Q: The target is a DUF4258 domain-containing protein from Pseudomonadota: MDHILSDHARKRILKRKIGTEWIEITLAHPARTENDDVDPTLAHTLRPIPEKGFQILPVIYNETADPVTVVTAYFDDEVSDR

The starting binder is a nanobody: QVQLQESGGGLVQAGESLRLSCAASGGTFIFDAMGWFRQAPGKEREFVASINASGTSTYAMDFVKGRFTISRDNSKNTLYLQMNSLKPEDTAVYYCAAARIRRSSGEYYGSTYWGQGTQVTVSS

Here is the predicted structure of the unmutated complex.
């Protein structure tokens, strides 16, 4: 899926050392997809990342944008950092 | 407690086939993803293939594409790996893994479960 990163997503991904290849594969081959609870323009794709021992990578994106725009991504391997 | 139990490993000749199984027990839910990893002596564990909850979408590494087929039977809570055209470099301990995606207070997190592994040895 063609996509771009928002400025917020770019900063978060760099700070958290999330590879762009992981975002690409999560968008292309999600284990689960969900709609956002509040904002109907947002979709969630989630994939366990093999290189991170099957840790889950949620990628949140605006599905109404062309190309779609990634808003955020994070690994939630523990506690409260989200 | 969730437990994953691999079986089906063994010693085979190059070019032969094996079918691995991984039975899941102790849970009341379907995993969002299941997969196979392998670890050869002196090497890091590496990803082999994964499958989604319904069994309709699979992903496999290039080094096994066309030779290995991952599948699952949710009625038996069992994951399979059909390994064809085996090569000596496929020799490794094969691990089953499963992931459950959870959500709490709008945040996602995951639980990952691992089996103890089954040895596959391919002689030339």
């Amino acid at each position: 899926m063609d996509h771009i990163l928002s400025d917020h997503a770019r900063k978060r991904i760099l700070k958290r050392k999330i590879g762009t290849e992981w975002i690409e594969i999560t968008l292309a081959h999600p284990a689960r997809t969900e709609n956002d609870d509040v904002d109907p323009t947002l979709a969630h794709t989630l994939r366990p990342i093999p290189e991170k021992g099957f840790q889950i990578l949620p990628v949140i994106y605006n599905e109404t944008a062309d190309p779609v725009t990634v808003v955020t991504a994070y690994f939630d391997d523990e506690v409260s950092d989200r | 407690q969730v437990q994953l139990q691999e079986s089906g490993g063994g010693l085979v000749q190059a070019g032969e086939s094996l079918r691995l199984s991984c039975a899941a027990s102790g849970g009341t839910f379907i995993f969002d993803a299941m997969g196979w990893f392998r670890q050869a002596p002196g090497k890091e564990r590496e990803f082999v293939a994964s499958i989604n909850a319904s069994g309709t979408s699979t992903y496999a590494m290039d080094f096994v594409k066309g030779r290995f087929t991952i599948s699952r039977d949710n009625s038996k809570n069992t994951l399979y790996l059909q390994m064809n055209s085996l090569k000596p470099e496929d020799t490794a301990v094969y691990y089953c893994a499963a992931a459950r995606i959870r959500r709490s207070s709008g945040e996602y997190y995951g639980s990952t479960y691992w089996g103890q592994g089954t040895q596959v040895t391919v002689s030339s």

Where do they meet?

A: Mostly along the target's strands. With residues numbered sequentially, binder I101 and Y108 in CDR3 cover a hydrophobic patch formed by target L46, I56 and P58, while several binder residues surround target F54. Salt bridges join binder D32 to target R32, and binder R103 to target E34 and D37. The structures are predicted, and every binding outcome is computed from them rather than measured.

Q: Should I expect A97T, R103K, Y108L and G110D to boost binding?

A: No, expect a steep decline. The variant has no reliable bound pose. Leucine cannot make Y108's hydrogen bonds to target E34 and H44, and lysine may replace R103's salt bridges poorly, but no swap is isolated.

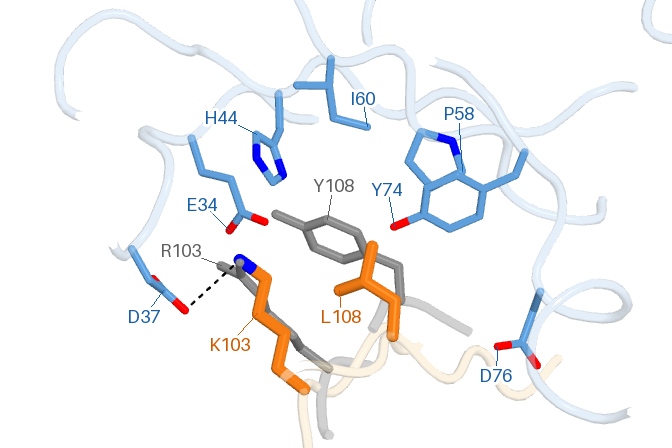
Y108L and R103K near target E34, D37 and H44, with old side chains gray, new ones orange and target residues blue. These views use one predicted model apiece and draw its polar contacts as dashes; the text counts only contacts that most of the models share.

Q: Judge the G35N variant: does binding drop?

A: Yes, it is predicted to drop, and the pose becomes uncertain. Binder G35 grazes target F54, so there may be little room for a side chain.

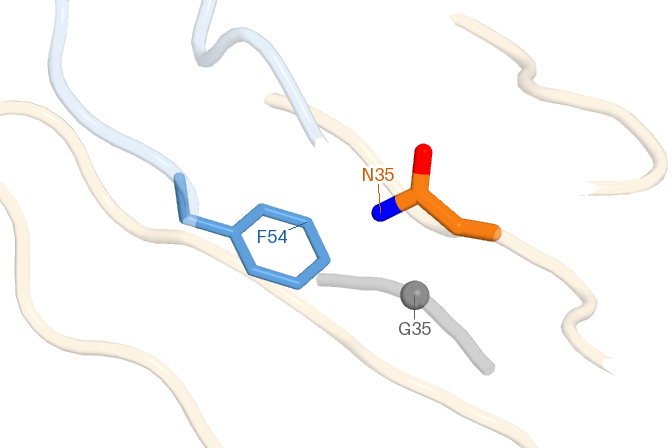
G35N beside target F54.

Q: After A33R, I101T, Y108W and G110F, how well does the nanobody bind?

A: Probably less well, with no clear placement. Binder A33 originally rests against target P48, and I101 against L46 and I56. Charged or polar replacements may suit that surface poorly, though the larger rings could also interfere.

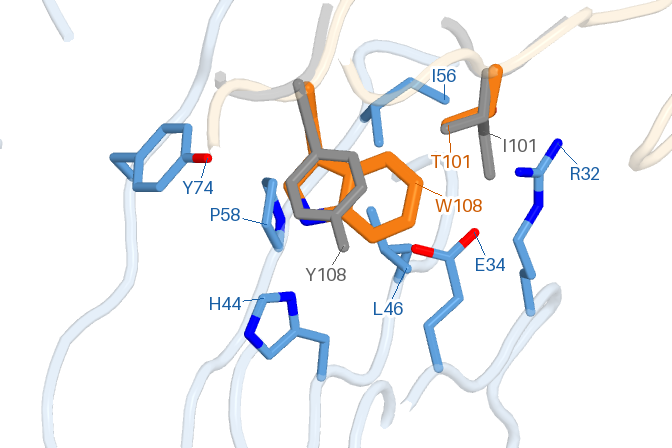
Y108W and I101T overlaid on the earlier pose, near target E34, L46 and I56.

Q: Are Y59F, I101H, R103K and Y109W tolerated without loss of affinity?

A: No, predicted affinity is lost. Without a dependable pose, I can only suspect the polar histidine at I101's hydrophobic patch, or the loss of R103's guanidinium between target E34 and D37.

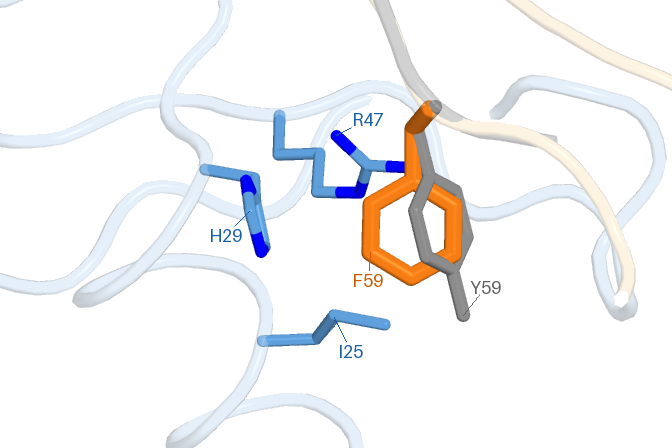
Y59F overlaid on the earlier pose, near target I25, H29 and R47.

Q: Should I expect a boost from T56S, E107Y, S111T and T112S?

A: No, expect little change. Binder 107 trades target R82 for Y74 and V79, while 112 lets go of target F54, and contacts with target I25, P50 and G53 lapse elsewhere. Binder 56 and 111 have no steady partners. Gains and losses may cancel, and the swaps are not kept.

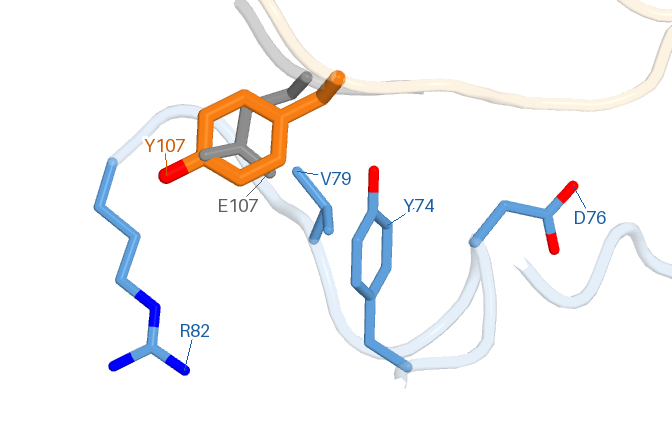
E107Y among target Y74, V79 and R82.

Q: Does binding drop with A33G, A99Y and I101R?

A: Yes, modelled binding drops, and no convincing pose emerges. Both alanines originally touch target P48, where glycine may leave a gap and tyrosine may crowd. The new arginine could also repel target R32.

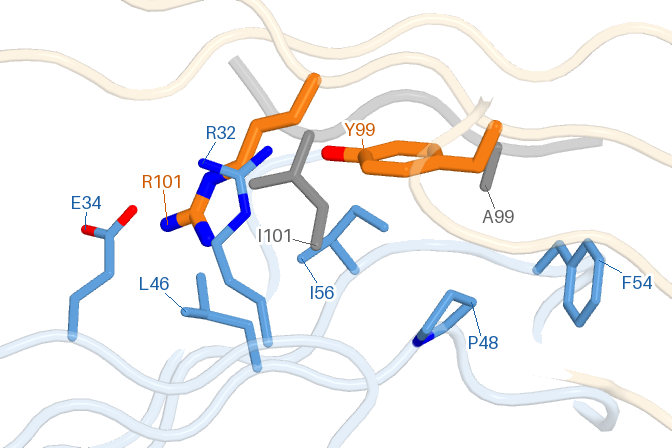
A99Y and I101R overlaid on the earlier pose, near target R32, P48 and F54.

Q: How well does it bind after T112A?

A: Probably about as well as before. Alanine gives up threonine's hydrogen bond to the backbone of target F54 and only brushes that residue, suggesting the bond is dispensable. The starting design remains the running best.

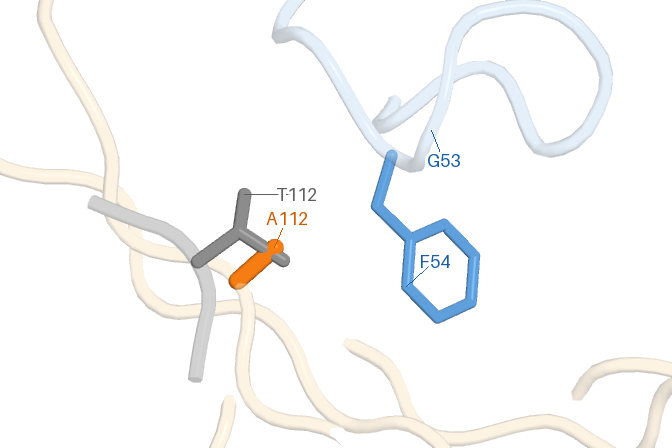
T112A beside target G53 and F54.

Q: Is G35P tolerated?

A: No, affinity is expected to fall, and the placement is unreliable. Both asparagine and proline fare worse than glycine beside target F54, so its small size or backbone freedom may matter.

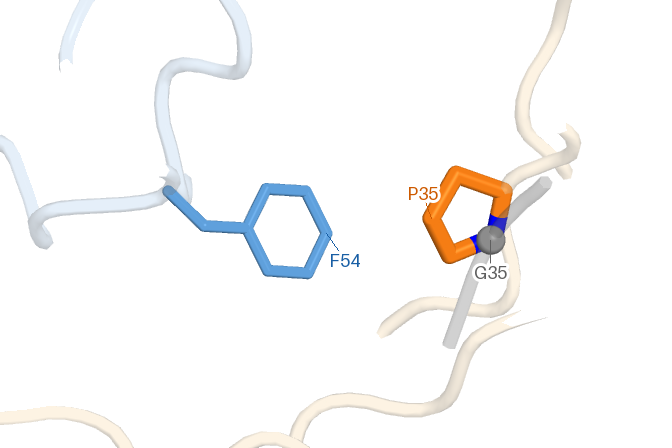
G35P beside target F54.

Q: Should I expect Y59F, A99V and E107K to boost binding?

A: Yes, a boost is predicted, making this the running best. Valine keeps alanine's contact with target P48 and also reaches F54, plausibly filling hydrophobic space. Binder 107 moves from target R82 to D76, whose charge suits lysine, and binder F59 still meets target I25. The credit cannot be divided among them.

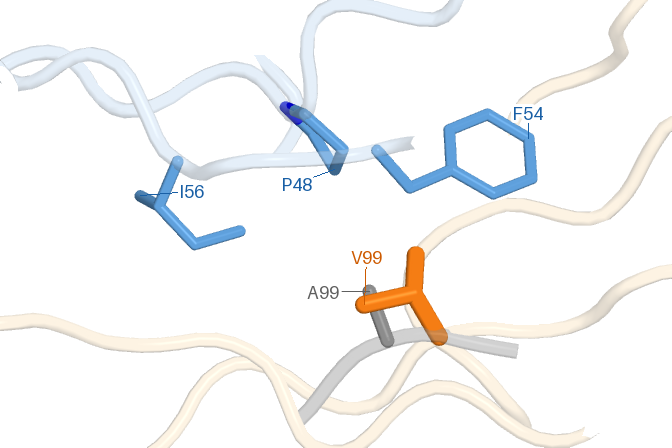
A99V among target P48, F54 and I56.

Q: Judge A53S, V99A and T112N: does binding drop?

A: Yes, it drops in the prediction. Back as alanine, binder 99 touches target F54 and I56 but loses P48. Asparagine at 112 only skims target F54, where threonine rests, and binder 53 stays without a steady partner. This fits a preference for valine without proving it.

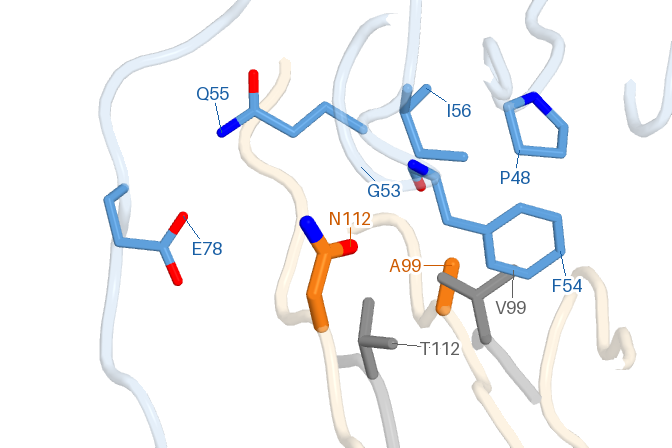
V99A and T112N near target P48, F54 and Q55.

Q: After S57W, how well does it bind?

A: Better than before, by prediction, and this becomes the running best. Serine hardly reaches target H29, whereas tryptophan lies against target I25, H29 and R47 and hydrogen-bonds to H29. Binder A33 also gains target F54. The improvement belongs to this single swap, probably because the indole offers both a broad surface and a hydrogen-bond donor.

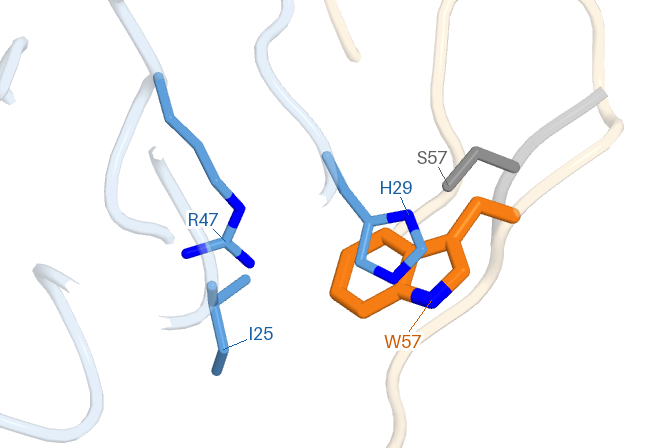
S57W among target I25, H29 and R47.

Q: Are I101V, R103Q, Y108E and T112A tolerated?

A: No, much predicted affinity is lost. Glutamine forfeits the salt bridges to target E34 and D37. Glutamate loses tyrosine's hydrogen bonds and packing, and brings negative charge to an acidic area. Valine retains isoleucine's contacts, alanine meets target F54, and binder Y109 moves onto the hydrophobic patch, so the missing polar links are the likelier cause.

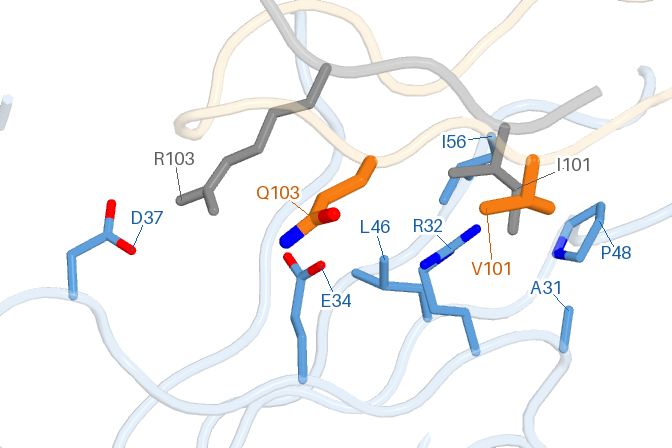
I101V and R103Q near target R32, E34, D37 and L46.

Q: Should I expect D32E to help binding?

A: No, expect a decline. Glutamate keeps the salt bridge to target R32 and adds contact with target A31, while binder I101 gains a backbone hydrogen bond. These contacts do not explain the loss.

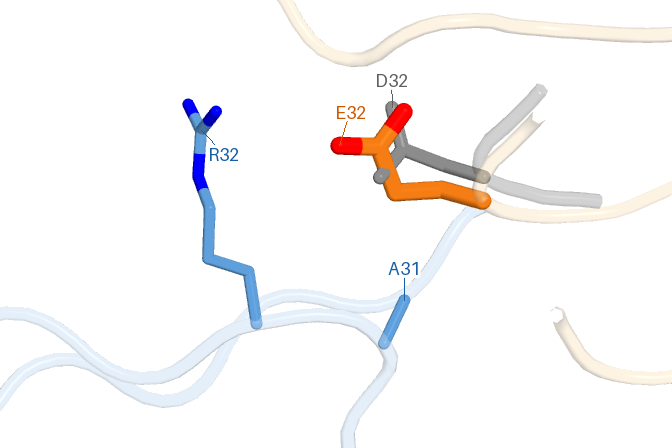
D32E beside target A31 and R32.

Q: Judge A53S, T56S, R100Q and T112R: does binding drop?

A: No, predicted binding climbs, and all four swaps enter the running best. R100Q removes a positive charge close to target R32. Binder 112, previously just skirting the surface, now lies against target Q55 and forms a salt bridge with D81. Either charge change could help, while binder 53 and 56 still make no lasting contact.

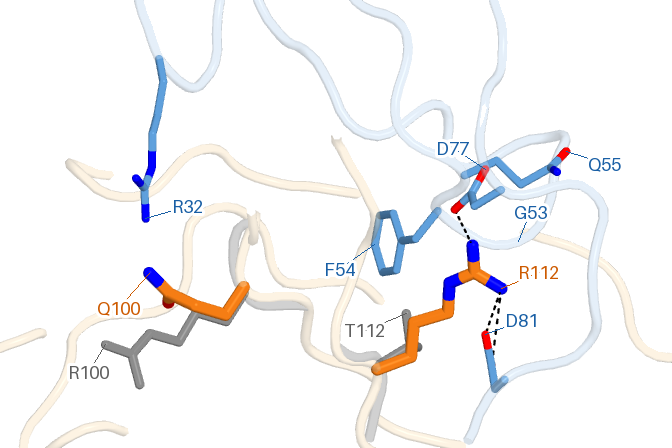
T112R and R100Q near target R32, Q55 and D81.

Q: How well does it bind after S50T, R103F, Y108F and G110S?

A: Far less well, the prediction says. Both phenylalanines touch the target, but neither supplies the old polar links: R103's salt bridges and Y108's hydrogen bonds to target E34 and H44 vanish. Binder 50 also loses target P50, while binder 110 settles against target I56. Packing alone seems a poor substitute around target E34.

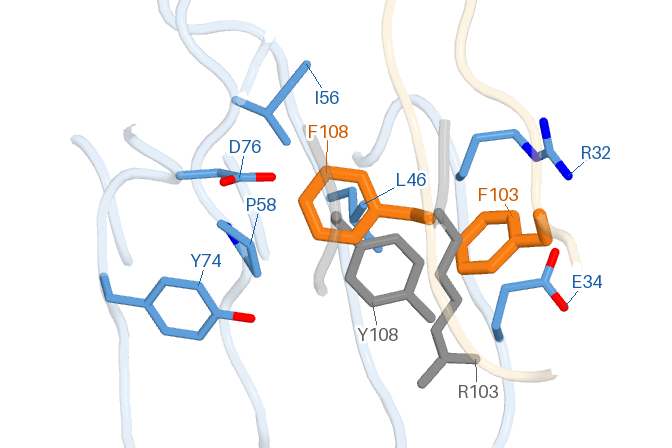
Y108F and R103F near target E34, L46 and P58, with the old binder overlaid on the new pose.

Q: Are W57T, V99A and K107Y tolerated?

A: No, computed affinity falls. Threonine loses tryptophan's hold on target I25, H29 and R47, and new contacts from its CDR2 neighbors apparently do not compensate. Binder 107 also trades target D76 for V79, while alanine at 99 keeps target P48 and F54. Losing tryptophan is the natural suspect, given its earlier effect alone.

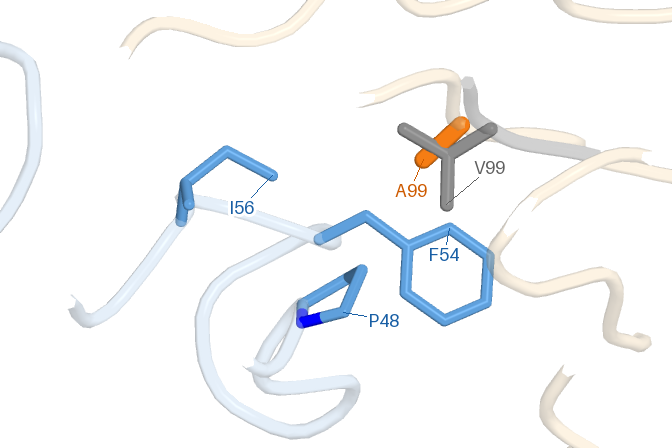
V99A among target P48, F54 and I56.

Q: Should I expect a boost from D32S, I101L, Y109P and R112Y?

A: No, expect a large decline, with no trustworthy pose. The swaps remove the charges that pair with target R32 and D81. Leucine also reshapes a central hydrophobic contact, and proline may distort CDR3.

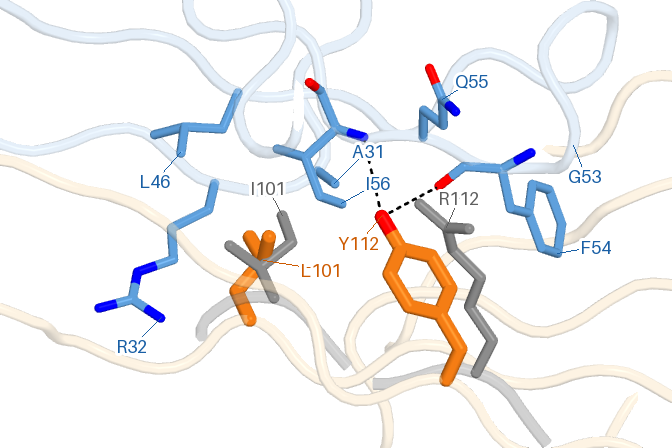
I101L and R112Y near target R32, L46, F54 and Q55.

Q: Which design is best overall?

A: The one carrying A53S, T56S, S57W, Y59F, A99V, R100Q, E107K and T112R: QVQLQESGGGLVQAGESLRLSCAASGGTFIFDAMGWFRQAPGKEREFVASINSSGSWTFAMDFVKGRFTISRDNSKNTLYLQMNSLKPEDTAVYYCAAVQIRRSSGKYYGSRYWGQGTQVTVSS

It is predicted to bind far better than the start, with moderate confidence in its interface.

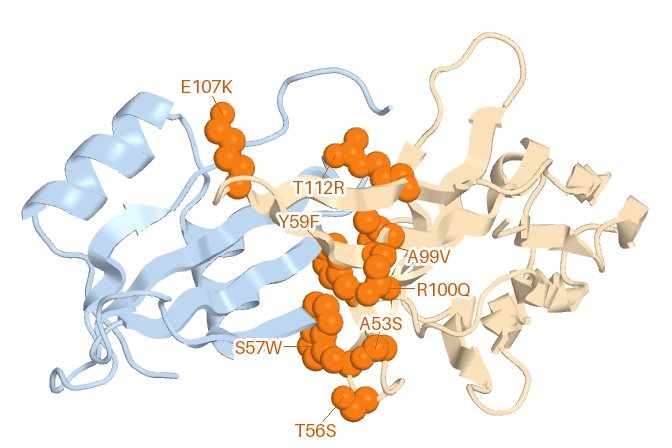
The final complex, with the target pale blue, the binder pale orange and side chains that differ from the start as orange spheres.

Q: What does this target want from a binder?

A: The predictions favor a hydrophobic center with matched polar edges. Binder A33 and V99 cover target P48 and F54, binder I101 covers target L46 and I56, and binder W57, the only gain isolated by a single swap, reaches target I25, H29 and R47.

At the edges, they favor aspartate at binder 32 for target R32, arginine at 103 for target E34 and D37, and tyrosine at 108 for target E34 and H44. Positive side chains at binder 107 and 112 and a neutral one at 100 also appear suitable, although the evidence for these and for 103 and 108 comes from combined swaps.

They disfavor replacing binder G35 with asparagine or proline, lengthening D32 and, especially, giving up the polar links of R103 and Y108 together.